# Mutational analysis of a nanobody designed against a FeoA family protein

The target was a FeoA family protein from Membranihabitans.

Target sequence: MAIIDLSQLKTYTPALIHQIHNSFCEVRLLELGFLPGKKIEVIRKSPFGHTFYIKTNSGCFALRKNEASSIQVKCI

Starting nanobody, numbered sequentially: QVQLVESGGGSVQAGGSLRLSCAASGVDFNVNEMGWFRQAPGKQREFVAAIRVKSGSTYYADSVKGRFTITRDNAKNTMYLQMDSLKPEDTAVYYCNALKVYPSGRAEFYWGQGTQVTVSS

Folding the sequences together gives this model.
């Protein structure tokens, strides 16, 4: 499967975090538990702005587009 | 804790109308957004419509624009989905949803149990 940014992942598509790439928000994302190999899924994308609502093993999160674009994923 | 109860589902002929209701309750009900999702047999749950609680701004999936209208009654903490010009492809279980986002970036999604909508040709 191709490696894509989380911001490009279709909703309700399970994926594995591949890496956090070239991100000023890397420390925060790591602290929230966005680690390579963890499962991640986009529940919805906000139509009003560039916010992504995601589900992980550790809970649900709201990420800004720049944060979502910093996370590379591999579809399961 | 937030509790969501849907009502208003049923069977109608194509071209007909239904109005779904979602009553929201809870000791500390304070959510950012409410909306409707639907799931047809054998398909993934899909977004239908959403409304931001504070601003009243609405958004619709392309497949329902012009036919469905989402509204909210702030006094009753109740959200509605008016569904007009119904088509057989609108047949699904419709779920009410609420979204709460915390300053930390954590989010909570609350779901109702669903209400069946069936549209016959």
């Amino acid at each position: 499967m191709a490696i894509i940014d989380l911001s490009q992942l279709k909703t309700y598509t399970p994926a594995l975090i591949h890496q956090i790439h070239n991100s000023f928000c890397e420390v925060r994302l790591l602290e929230l538990g966005f680690l390579p190999g963890k499962k991640i899924e986009v529940i919805r994308k906000s139509p009003f702005g560039h916010t992504f609502y995601i589900k992980t093993n550790s809970g649900c999160f709201a990420l800004r587009k720049n944060e979502a674009s910093s996370i590379q994923v591999k579809c399961i | 804790q937030v509790q969501l109860v849907e009502s208003g589902g049923g069977s109608v002929q194509a071209g007909g109308s239904l109005r779904l209701s979602c009553a929201a309750s809870g000791v500390d009900f304070n959510v950012n957004e409410m909306g409707w999702f639907r799931q047809a047999p054998g398909k993934q749950r899909e977004f239908v419509a959403a409304i931001r609680v504070k601003s009243g701004s609405t958004y619709y999936a392309d497949s329902v624009k012009g036919r469905f209208t989402i509204t909210r009654d702030n006094a009753k903490n109740t959200m509605y989905l008016q569904m007009d010009s119904l088509k057989p492809e609108d047949t699904a279980v419709y779920y009410c949803n609420a979204l709460k986002v915390y300053p930390s970036g954590r989010a909570e999604f609350y779901w109702g149990q669903g209400t069946q909508v069936t549209v016959s040709s």

All structures and outcomes were computational predictions, not assay results.

## 1. Position 107 in CDR3

Introducing A to S at position 107 was predicted to weaken binding. The binder's alanine had packed against target C60 and F61 and formed a backbone hydrogen bond with C60. Serine gave no reliable pose, perhaps because its hydroxyl suited this nonpolar patch poorly. Alanine was retained.

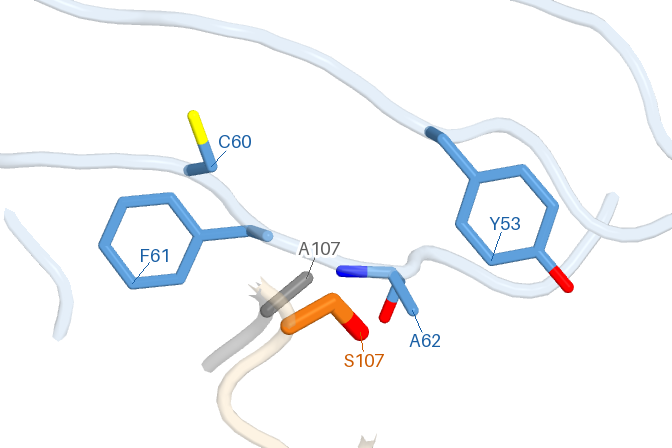
A to S at position 107, overlaid on the earlier pose near target C60 and F61, with the old side chain gray, the new one orange and target residues blue. Only one of the repeated predictions is pictured each time, with dashes for its possible hydrogen bonds; the text follows the consensus of the predictions, so the two can differ.

## 2. Position 105 in CDR3

The binder was changed by G to R at position 105, with no net effect on predicted binding. Arginine preserved glycine's backbone hydrogen bond with target A62 and added a salt bridge to E67. Repulsion from the target's nearby R28 and R64 may have cancelled that gain. Glycine stayed.

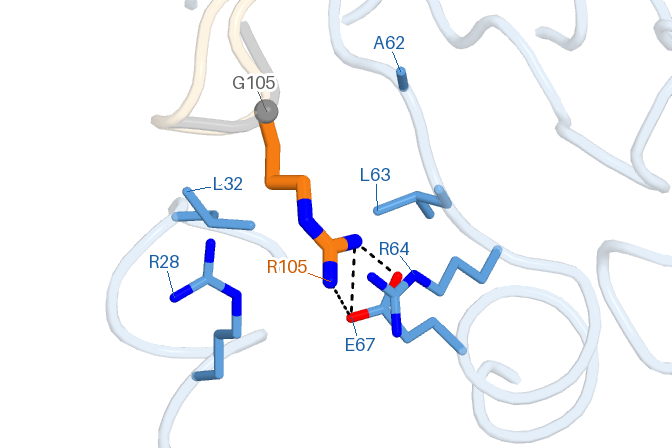
G to R at position 105, near target R28, A62, R64 and E67.

## 3. Position 59 in CDR2

Y to K at position 59 held a large advantage over the baseline in predicted binding. Both side chains lay against target P47 and F48, while binder E33 lost its salt bridge to target R44. These contacts did not explain the gain. The variant became the baseline.

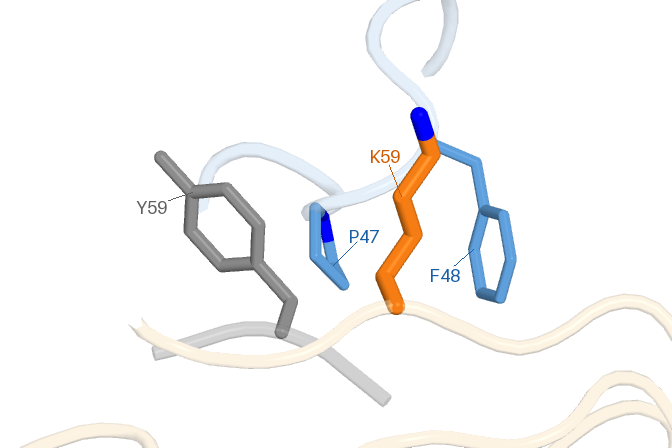
Y to K at position 59, beside target P47 and F48.

## 4. Position 105 in CDR3

G to F at position 105 was predicted to reduce affinity relative to the baseline. The ring packed against target C25, R28, L29, L32, L63 and E67, and the backbone bond to A62 survived. However, binder F109 exchanged target I43 and R44 for C60, which binder A107 no longer packed against. The rigid ring may have displaced the loop, and it was not kept.

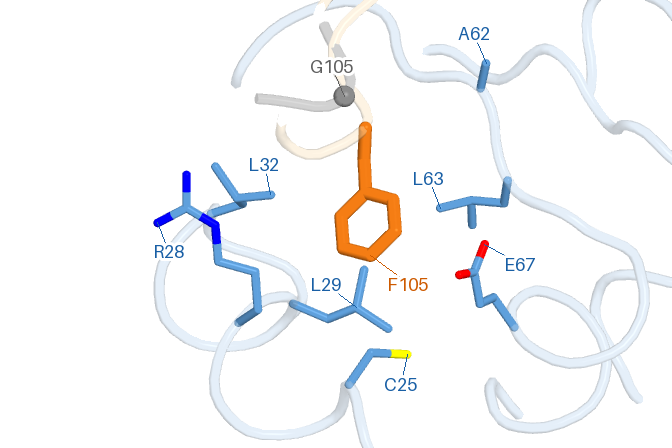
G to F at position 105, among target R28, L29, L32, L63 and E67.

## 5. Position 103 in CDR3

Introducing P to I at position 103 was expected to leave binding about the same. Neither residue touched the target consistently, so there was probably little to gain or lose. Proline remained.

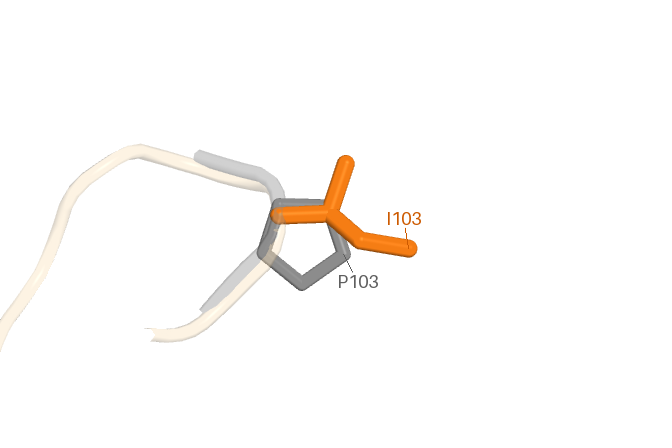
P to I at position 103, with no target residue close enough to draw.

## 6. Position 97 in CDR3

The binder was changed by N to R at position 97, and predicted binding was greatly impaired. Asparagine had hydrogen-bonded to target R44, whereas arginine placed a second positive charge beside it. Binder F109 also lost its packing on target I43 and R44. Repulsion plausibly disturbed this region, and asparagine was retained.

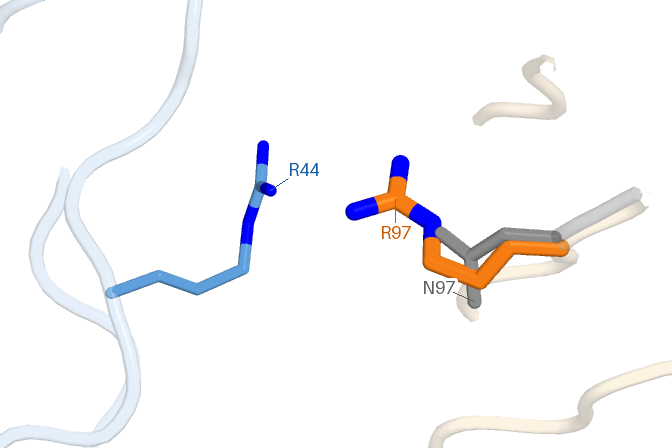
N to R at position 97, beside target R44.

## 7. Position 107 in CDR3

When A to S at position 107 was compared with the K59 baseline, predicted binding strongly favored the baseline. Alanine had again contacted target C60 and F61, and serine again yielded no dependable pose. The repetition suggested a preference for a nonpolar side chain, and alanine stayed.

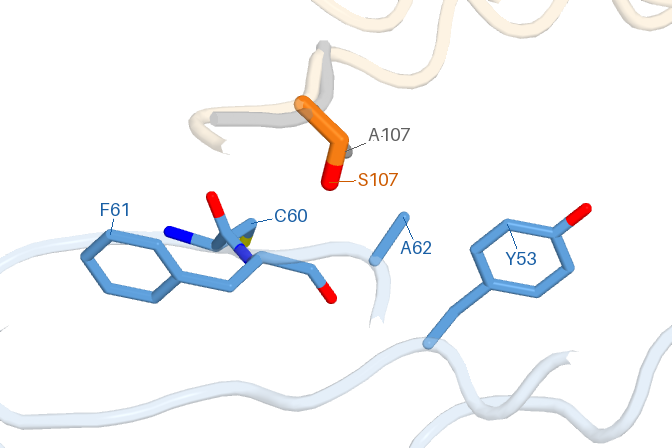
A to S at position 107, near target Y53, C60, F61 and A62.

## 8. Position 109 in CDR3

F to W at position 109 was predicted to reduce affinity sharply. Phenylalanine had rested on target I43, R44 and Y53, whereas tryptophan lay on Y53 and C60. Target R44 regained its salt bridge with binder E33 but lost its hydrogen bond with binder N97. The larger ring apparently fitted poorly and was discarded.

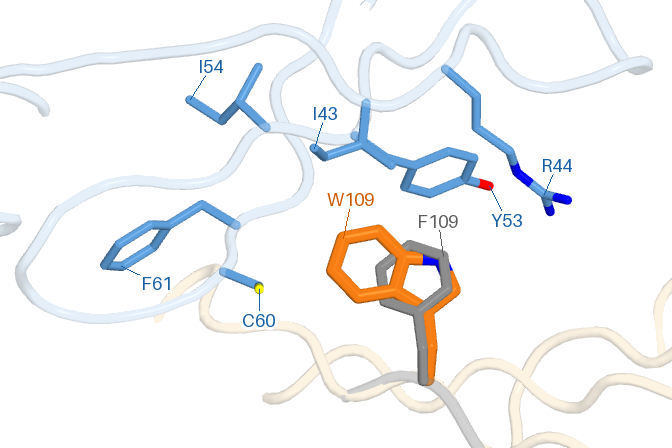
F to W at position 109, near target I43, R44, Y53 and C60.

## 9. Positions 51, 59 and 109

Introducing I to F at position 51, K to H at position 59 and F to W at position 109 was predicted to make binding much weaker. Binder I51 had only grazed target F48, K59 had covered target P47 and F48, and F109 had covered target I43, R44 and Y53. The variant could not be placed reliably. Tryptophan, already unfavorable alone, might have accounted for the loss, leaving the two CDR2 mutations unresolved. None was kept.

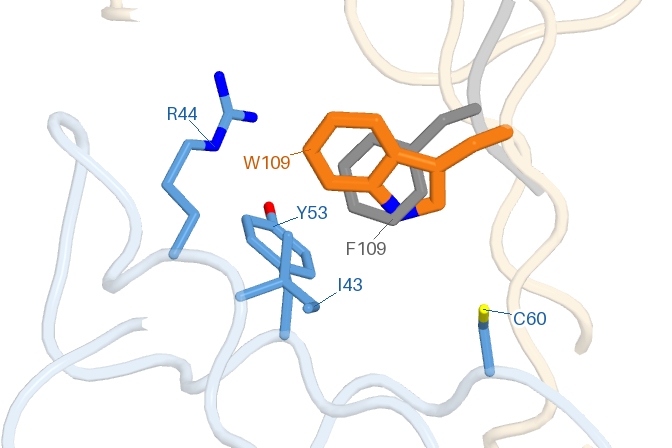
F to W at position 109, near target I43, R44, Y53 and C60.

## 10. Position 105 in CDR3

The binder was changed by G to Q at position 105, which enhanced predicted binding. Glutamine kept the backbone pairing with target A62, added hydrogen bonds to R28, E67 and the A62 backbone, and packed against L32. Its neutral amide can both donate and accept hydrogen bonds, and probably satisfied these oppositely charged neighbors without arginine's repulsion or phenylalanine's bulk. The variant became the baseline.

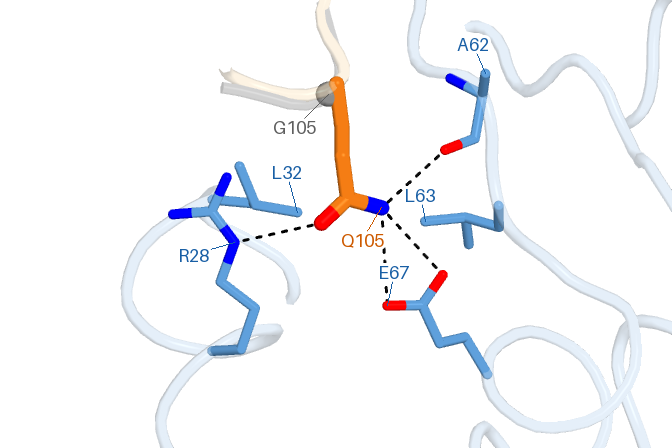
G to Q at position 105, among target R28, L32, A62 and E67.

## 11. Positions 52, 97 and 99

With R to K at position 52, N to I at position 97 and L to T at position 99, predicted binding fell far behind the baseline. In CDR2, K52 still contacted target F48, and in CDR3, T99 still contacted target Y53. Binder I97, unable to hydrogen-bond through its side chain, merely brushed target R44, and binder F109 lost target I43. The missing hydrogen bond was a plausible cause, although not isolated. All three mutations were dropped.

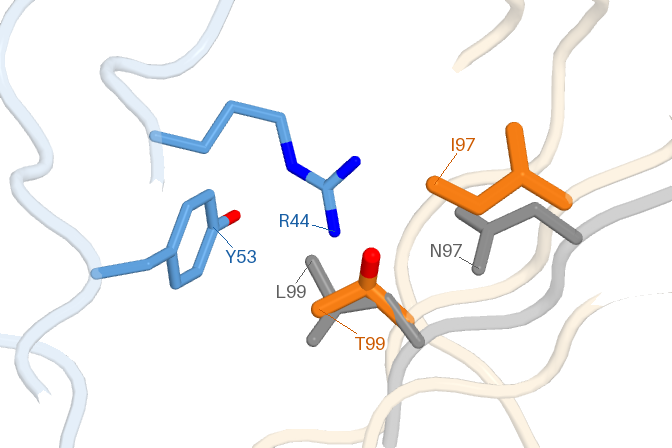
L to T at position 99 and N to I at position 97, near target R44 and Y53.

## 12. Positions 32, 104 and 106

N to R at position 32, S to T at position 104 and R to V at position 106 were together predicted to enhance affinity. Binder position 32, in CDR1, remained without lasting contact. In CDR3, T104 preserved the backbone hydrogen bond to target R28, and V106 preserved packing on target F61. Binder E33 gained a hydrogen bond to target S46. Threonine and valine both favor extended backbones and may have steadied the loop, but no single mutation could be credited. All three entered the baseline.

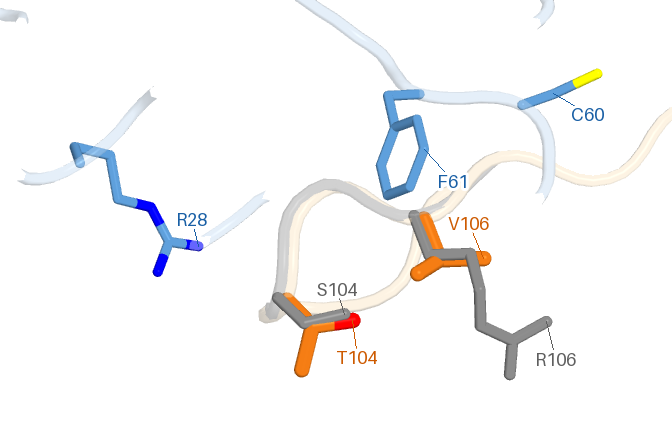
R to V at position 106 and S to T at position 104, near target R28, C60 and F61.

## 13. Position 51 in CDR2

Introducing I to L at position 51 was expected to make little difference to binding. Both isomers made only marginal contact with target F48, so their branching probably mattered little. Isoleucine stayed.

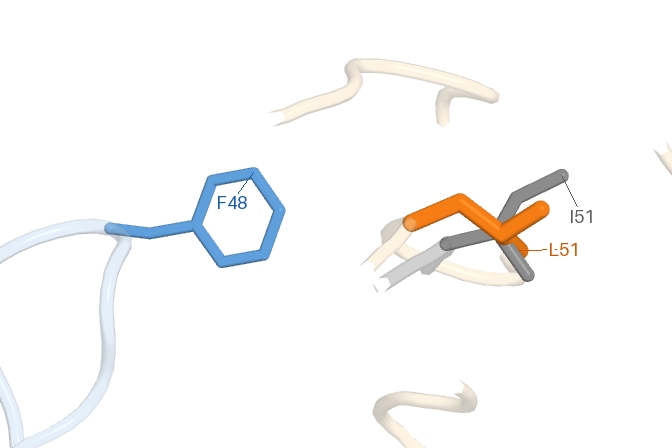
I to L at position 51, near target F48.

## 14. Position 51 in CDR2

The binder was changed by I to V at position 51, with no net effect on predicted binding. The shorter valine also just grazed target F48, consistent with a peripheral position tolerant of similar aliphatic residues. The baseline was unchanged.

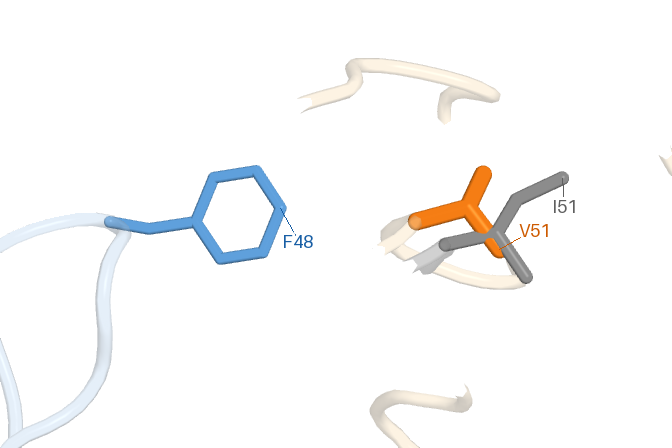
I to V at position 51, near target F48.

## 15. Positions 50, 57 and 109

Against A to F at position 50, S to D at position 57 and F to P at position 109, the baseline held a large advantage in predicted binding. In CDR2, F50 reached beyond target F48 to R44 and P47, and D57 met F48 more fully than serine had. Binder E33 recovered its salt bridge to target R44, but binder P109 retained only target Y53. Losing the aromatic ring there may have outweighed the new contacts, although the effects were inseparable. None was adopted.

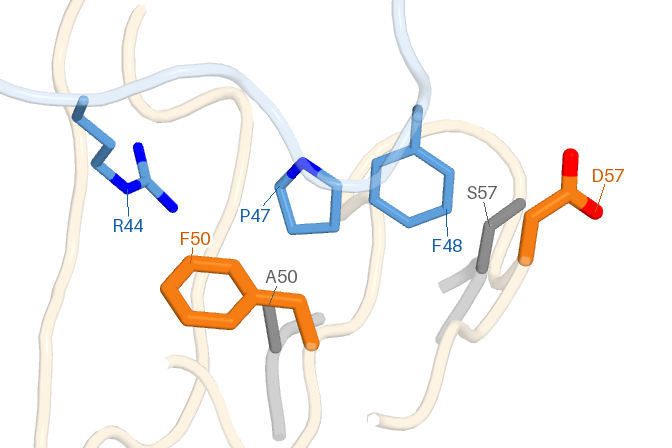
A to F at position 50 and S to D at position 57, near target R44, P47 and F48.

## 16. Position 109 in CDR3

F to L at position 109 was predicted to reduce affinity. Leucine scarcely reached target I43 and R44 and no longer packed on Y53. Binder E33 gained a hydrogen bond to target Y53, but binder A107 lost its packing on target C60. Since larger and smaller replacements had both fared worse, phenylalanine's size and flat shape appeared to matter, and it was retained.

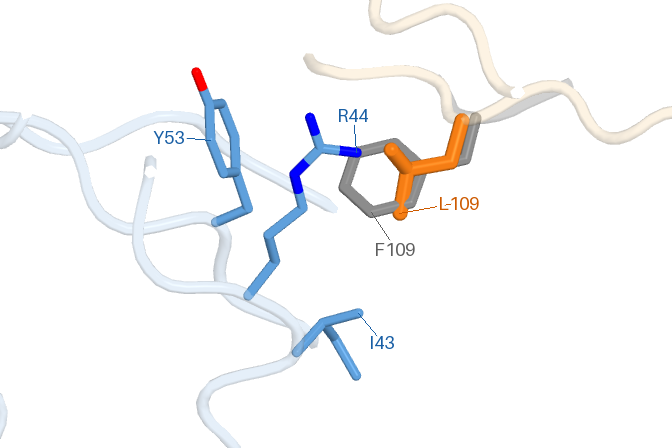
F to L at position 109, near target I43, R44 and Y53.

## The best design and the target's preferences

Variant 12 was the best design. It carried R32, K59, T104, Q105 and V106, had a confidently modelled interface, and was predicted to bind far better than the starting nanobody.

Final sequence: QVQLVESGGGSVQAGGSLRLSCAASGVDFNVREMGWFRQAPGKQREFVAAIRVKSGSTKYADSVKGRFTITRDNAKNTMYLQMDSLKPEDTAVYYCNALKVYPTQVAEFYWGQGTQVTVSS

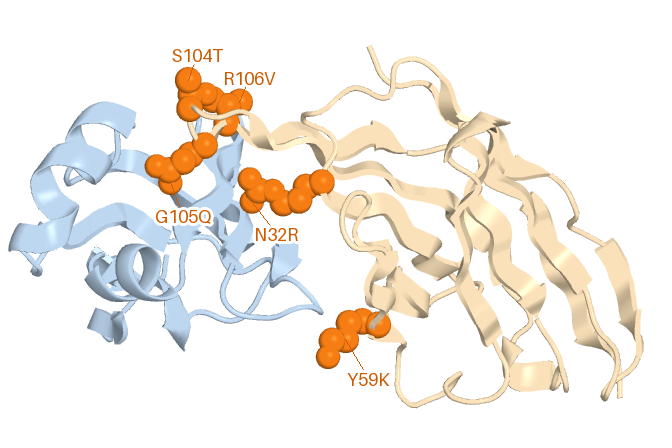
The final complex, with the target pale blue, the binder pale orange and side chains that differ from the start as orange spheres.

The predictions favored a CDR3 whose backbone paired with target C60 and A62. Along it, they preferred glutamine at binder position 105 between target R28 and E67, alanine at 107 against target C60 and F61, phenylalanine at 109 across target I43, R44 and Y53, and asparagine at 97 to hydrogen-bond with target R44. CDR2 covered target P47 and F48, where lysine at position 59 was strongly preferred to tyrosine for reasons that remained unclear. Binder positions 51 and 103 tolerated aliphatic substitutions.

The predictions disfavored arginine at binder position 97, phenylalanine at 105, serine at 107, and larger or smaller residues at 109. Additional contacts were no guarantee of improvement: the salt bridge between binder E33 and target R44 proved dispensable, and extra packing accompanied weaker predicted binding when F109 lost its hold on target I43 and R44.